Design review of a minibinder against a Terribacillus nucleotidyltransferase domain-containing protein

The target was a nucleotidyltransferase domain-containing protein from Terribacillus.

Target sequence: MHQAALDSLVDILANEKEVNAVFVKGSFGRGEQDPYSDIDLYCLVEEHNLNNFLAKRLPLLSKYKDVLYSEELFIIAPQLIIVYNDFLHVDLFTVTEKTFKQSDHFRVLYDPDQLLDQFKGTQKLTMTDEEYGNQIIDLTWFLFQYRKAALKENSAWAAAMLQQVTDPLSRMLLHHYAPDRAQLGLKRAE

Starting binder sequence: MTEKEFLNQQMEQIKSLLLRLQEPEKGSPRSKFIKYLIDVHAIVYDGSDDFEEKIKEVFEELLQ

Predicted complex (target, then binder):
Amino acid sequence: MHQAALDSLVDILANEKEVNAVFVKGSFGRGEQDPYSDIDLYCLVEEHNLNNFLAKRLPLLSKYKDVLYSEELFIIAPQLIIVYNDFLHVDLFTVTEKTFKQSDHFRVLYDPDQLLDQFKGTQKLTMTDEEYGNQIIDLTWFLFQYRKAALKENSAWAAAMLQQVTDPLSRMLLHHYAPDRAQLGLKRAE
Amino acid sequence: MTEKEFLNQQMEQIKSLLLRLQEPEKGSPRSKFIKYLIDVHAIVYDGSDDFEEKIKEVFEELLQ
């Protein structure tokens, strides 16, 4: 059902010249999918092809089934949200080698030139020093926004800003004390 | 619980996470970023009116 949809979408994307690789993250990337899972689909394109490919996304994904709803977003990468007329939800992300993130497990579906192989054997949630510094700057921005929201007595917005700090810090901490390491260190009765 | 108490509880949680991050980053190039964020959190949590200037000073020290 969802696998058949995924296979069709991969075939559509793999036929495009601009698409160098296709992979999934989220529940499909971790093998944890169920009948209600969204498909978090990723295309790797070259930088010079990015704008041309972004314009093609909706026509391409419309080849699978009639589209009920679509929306273009850019939060961390260019994103196309699609809901098909059978209510299947697909998020299509477009990345380049410069914007590729290794923050979660991914599963390769199409990579004829083996561009993603360098990341498969070392799928670690480890940030470079530059990425770490950028994250710290972002967290500073959210603390700053928290303070302004608190001064305006907008407690709901202030809480939202603090969650933007808490979540990344929790992930950084869990990275250092991964469940396997934490289990070895904490669950050893010795 | 009041809204202010809830926000302070979240700020205490953030402080705890930051302090917990210091040990695994000890001795790494990233330790300065954790120290910087601890200082920023303290400035914001204190609530002084000159927090923007204080954060700028701590950020300039980080770039050293």

Nothing was tested in the laboratory, and all structures and binding outcomes here were computed.

The first candidate, Q13D with Y36L, was predicted to be a far weaker binder than the starting design, which remained the running best. In the binder's first helix, Q13 had only grazed target T166. In its second, Y36 had packed against target I136 and T140 and hydrogen-bonded to T140. Leucine cannot make that bond, but the candidate had no reliable pose, and neither edit could be blamed alone.

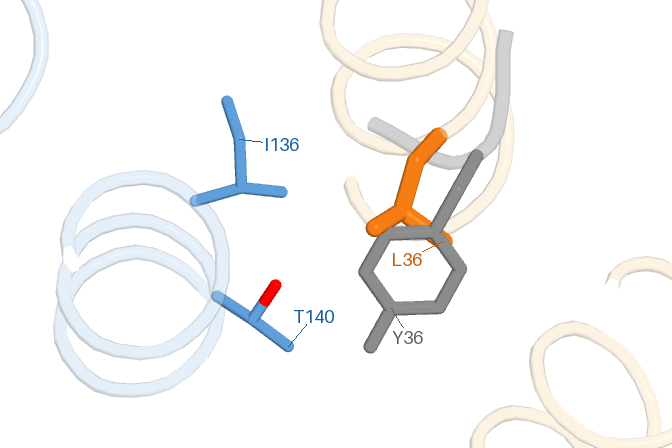
Y36L overlaid on the earlier pose near target I136 and T140, with the old side chain gray, the new one orange and target residues blue. The close-ups each come from a single predicted structure, whose polar contacts are dashed; the description keeps to bonds found in a majority of the models.

R30E with S48V was predicted to destabilize the complex greatly, and was dropped. Binder R30, in the second helix, had formed a salt bridge with target D129 and rested on Y132, while binder loop residue S48 had only brushed target R147. No dependable pose emerged. Placing glutamate near D129 plausibly turned attraction into repulsion, although S48V may have contributed.

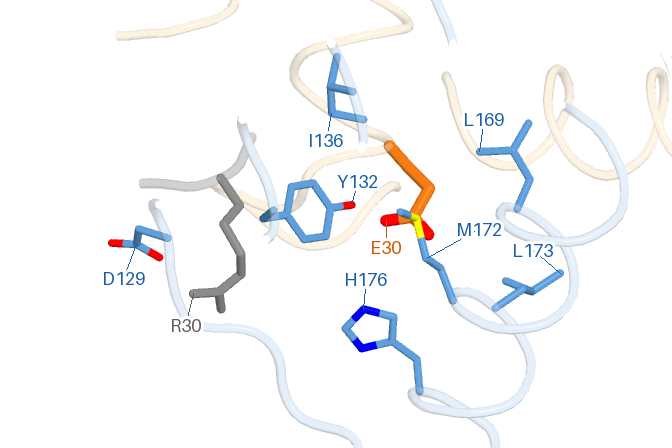
R30E overlaid on the earlier pose, with target residues including D129, Y132 and I136.

What R30I produced on its own was far weaker predicted binding, again without a credible pose. Isoleucine is uncharged and cannot pair with target D129, which suggested that losing the arginine was costly even without repulsion. The edit was not kept.

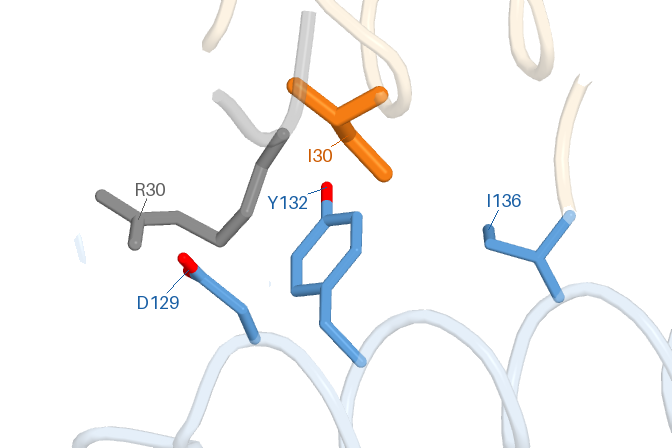
R30I overlaid on the earlier pose beside target D129, Y132 and I136.

The L37R variant was modelled as a far weaker binder than the running best and was discarded. Binder L37, in the second helix, had lain against target I136 and L139. The variant could not be placed with confidence, probably because a long, charged side chain suited this hydrophobic patch poorly.

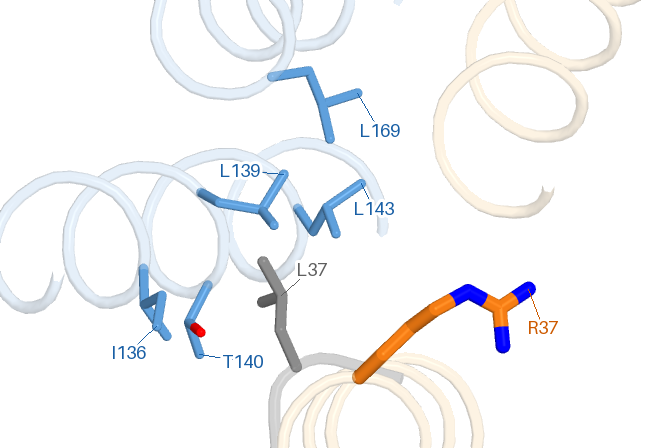
L37R with target I136, L139, T140, L143 and L169.

The computed outcome of M11W with P24L was a much less stable complex, so neither was kept. In the first helix, binder M11 had touched target L143, Y146 and L162, whereas W11 reached only L143. Binder L24 retained the proline's contacts with target H176 and Y177. Elsewhere, binder V58 and F59 gained target T140 and binder L17 traded T166 for L173, while binder L7 lost Y146 and Y36 lost I136. The rigid tryptophan may have shifted the fit, but its effect was not isolated.

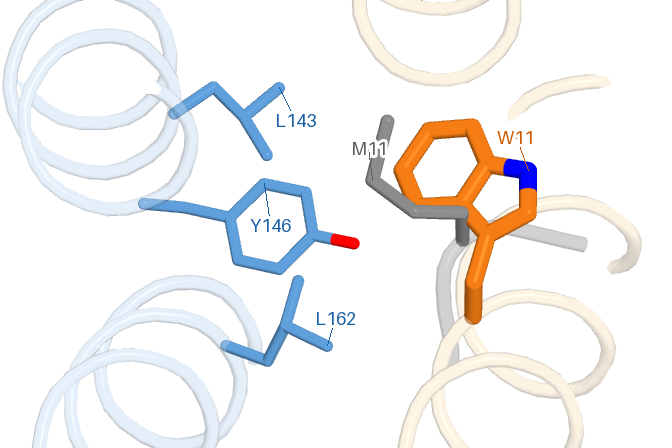
M11W with target L143, Y146 and L162.

V44D gave far weaker predicted binding and was set aside. Binder V44, late in the second helix, had nestled against target L143, Y146 and R147. With aspartate there was no trustworthy pose. The cost of burying a carboxylate probably outweighed any attraction to R147.

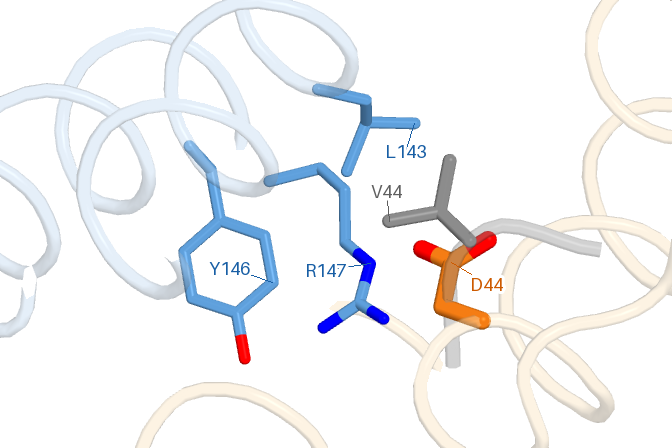
V44D overlaid on the earlier pose near target L143, Y146 and R147.

The R30M candidate was expected to bind far more weakly than the running best, which stood. Methionine still packed on target Y132, but the salt bridge to D129 was gone. Binder Y36 also lost target T140 and binder E52 lost F144, and new contacts from binder V40, I55 and F59 did not compensate. Together with R30E and R30I, this pointed to the arginine's charge and polar tip as the important features.

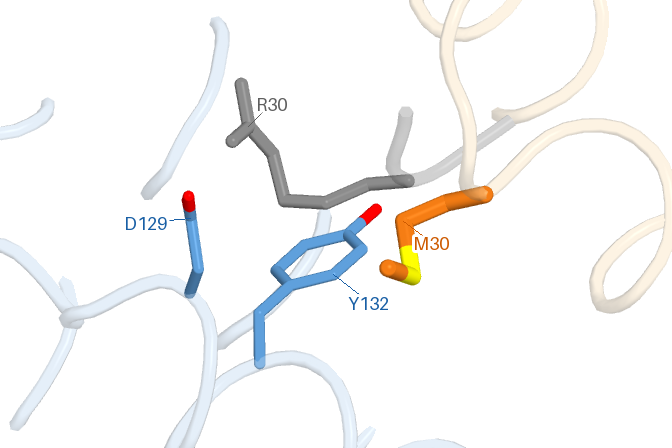
R30M beside target D129 and Y132.

L18W with L21M was predicted to destabilize the complex severely and was not carried forward. In the first helix, binder L18 had contacted target L169, and binder L21 had contacted M172 and L173. Both replacements were hydrophobic, so shape was a likelier problem than polarity, particularly with the bulky tryptophan. The pose was too uncertain to check this, and neither edit was isolated.

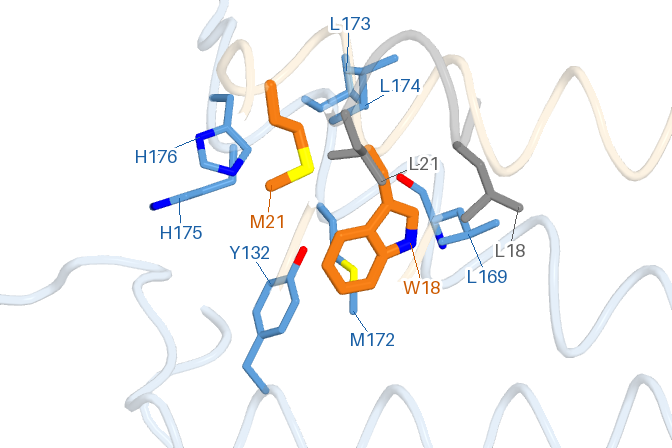
L18W and L21M overlaid on the earlier pose, with target residues including L169, M172 and L173.

What I34E with V44L produced was much weaker computed binding, leaving the running best unchanged. Binder I34, in the second helix, had leaned on target Y132, and binder V44 on L143, Y146 and R147. No convincing pose was found. A charge in place of a hydrophobic contact, crowding by the larger leucine, or both could have been responsible.

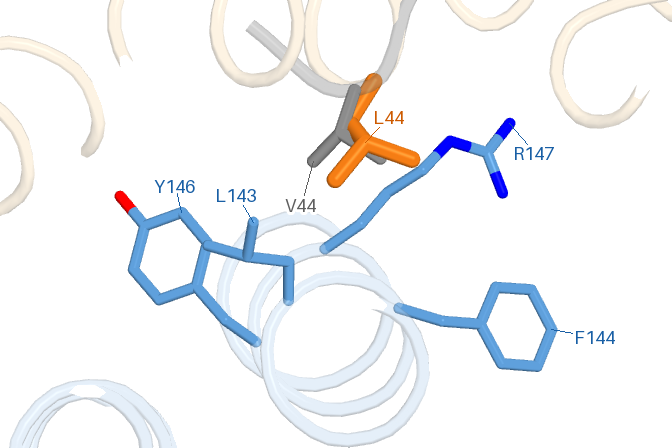
V44L with target L143, F144, Y146 and R147.

The L17M variant was predicted to be a stronger binder and became the running best. In the first helix, binder L17 had packed against target T166 and L169. Methionine kept these contacts and extended to S170 and L173, while binder R20 gained a backbone hydrogen bond to target Y177. A longer, flexible, unbranched side chain apparently followed this stretch of target helix more closely.

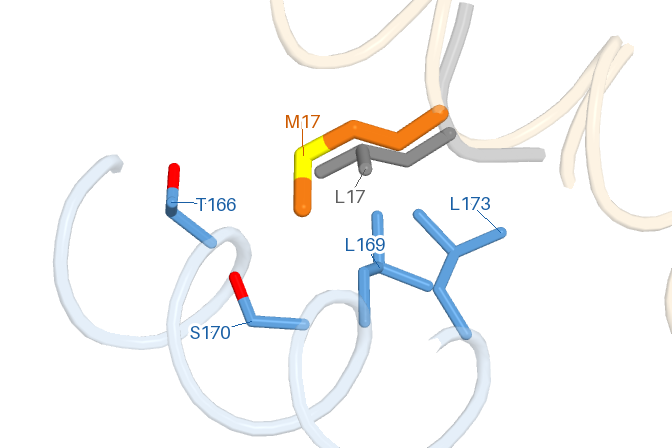
L17M with target T166, L169, S170 and L173.

R20N with Y36F, made on the L17M design, destabilized the modelled complex and was dropped. Binder N20 kept the backbone bond to target Y177 and packed there instead of on L173. Binder F36 still touched target T140, but lost the hydrogen bond to it and the contact with I136. Binder P24 also lost Y177 and E25 lost its bond to target H176, although binder L21 and P29 gained contacts. As with Y36L, the missing hydroxyl was a plausible but unproven cause.

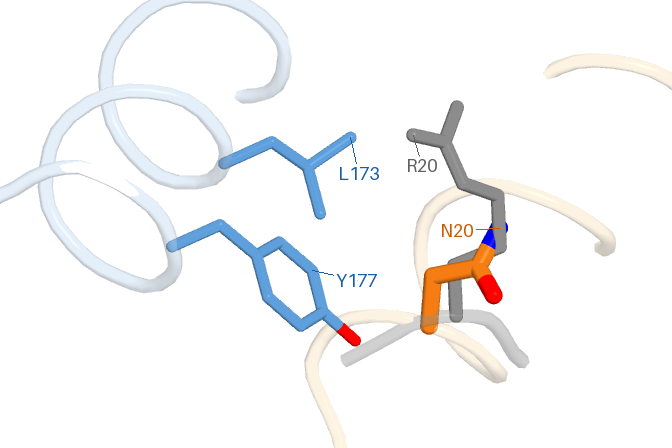
R20N with target L173 and Y177.

L18F led to far weaker predicted binding and was rejected. The leucine had packed on target L169, and the phenylalanine variant had no reliable pose. Because this edit came alone, it strengthened the inference from L18W that the position needed leucine's shape and had little room for a ring.

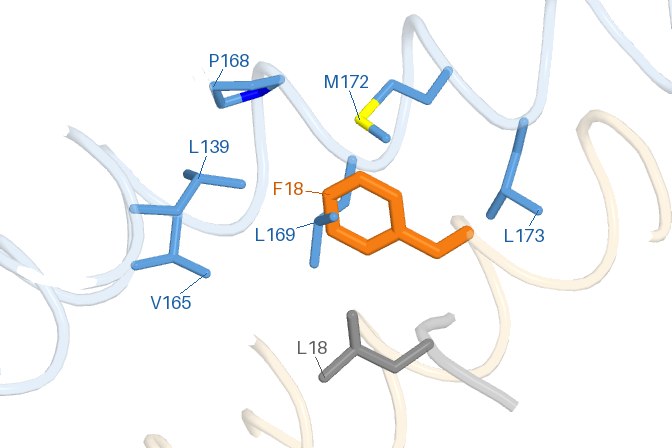
L18F overlaid on the earlier pose, with target residues including V165, L169 and M172.

The candidate carrying F33L and G47E was computed to be a stronger binder than the running best and replaced it, retaining L17M. In the second helix, binder L33 touched target Y132 and I136, just as the phenylalanine had. Binder loop residue G47 had made a backbone hydrogen bond to target R147, whereas E47 had no lasting target contact. Binder F59, in the third helix, gained target F144. These contacts did not clearly explain the gain, and neither edit could be credited alone.

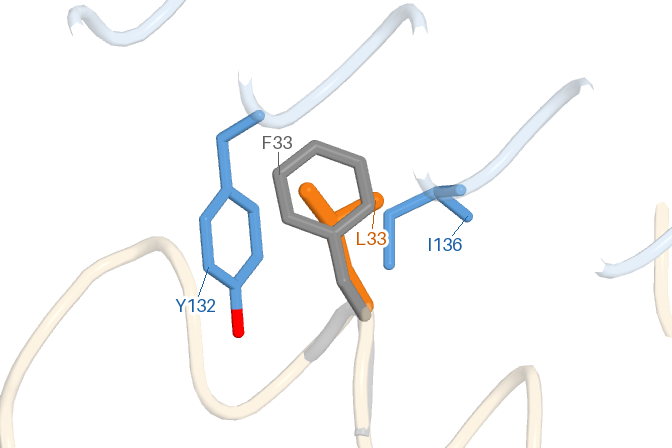
F33L beside target Y132 and I136.

R20M left the predicted stability of the complex about the same and was not adopted. Binder R20 had offered a backbone hydrogen bond to target Y177. Methionine preserved it and added packing on L173 and Y177 with no clear benefit, suggesting that the arginine's charge mattered little here.

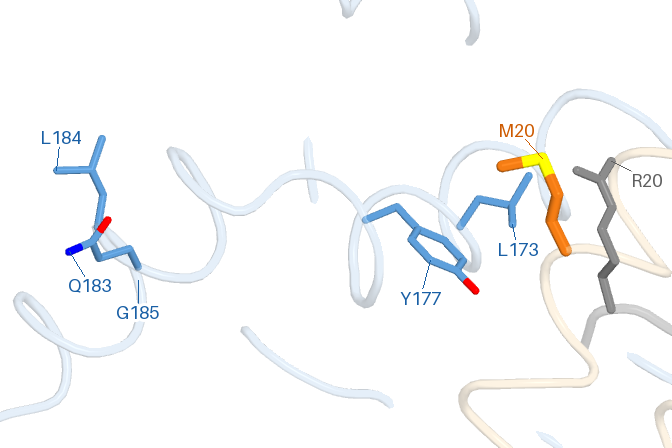
R20M with target residues including L173 and Y177.

What L18K with L37V produced was far weaker predicted binding, and the running best stayed. Lysine brought a charge to the leucine site facing target L169, and valine shortened the side chain that had reached target I136 and L139. With no dependable pose, the effects could not be separated, but the result agreed with earlier losses at both binder positions.

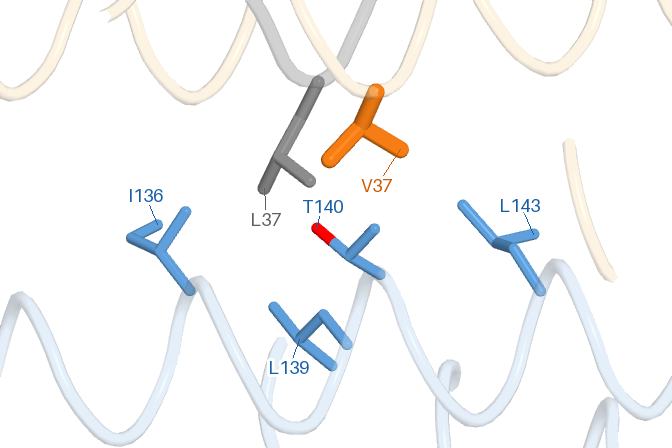
L37V overlaid on the earlier pose near target I136, L139, T140 and L143.

The best design overall carried L17M, F33L and G47E. It had a confidently modelled interface and was predicted to bind far better than the start.

Final binder sequence: MTEKEFLNQQMEQIKSMLLRLQEPEKGSPRSKLIKYLIDVHAIVYDESDDFEEKIKEVFEELLQ

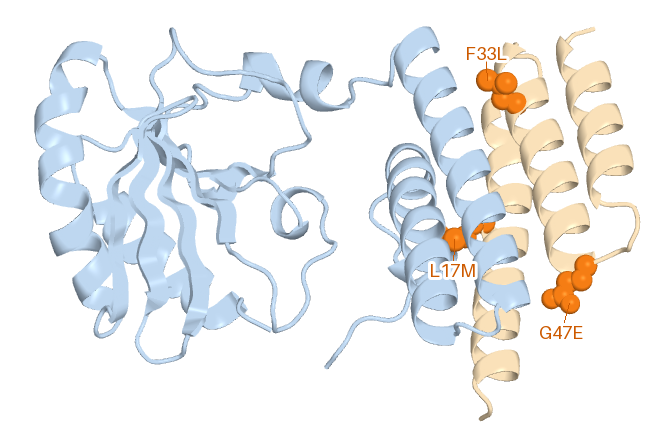
The final complex, with the target pale blue, the binder pale orange and the side chains that differ from the start as orange spheres.

The predictions favored a closely fitted hydrophobic face with a few polar anchors. Binder L7, M11, I14, M17, L18 and L21 covered the target surface from Y146 through L162 and L169 to L173, with flexible methionine preferred to leucine at 17. Binder L33, Y36, L37 and V44 ran from target Y132 to Y146, and binder F51, I55 and F59 gathered on target F144. The best-supported polar requirement was arginine at binder position 30, paired with target D129. The hydrogen bond from binder Y36 to target T140 also looked worth keeping, on less direct evidence, while the bonds from binder E3 to target S155 and binder E25 to target H176 were never probed by editing those residues.

The predictions favored keeping leucine at binder positions 18 and 37 and valine at 44, and allowed methionine at 20. They argued against replacing R30, putting charge at 37 or 44, or fitting an aromatic ring at 18 and, less certainly, tryptophan at 11.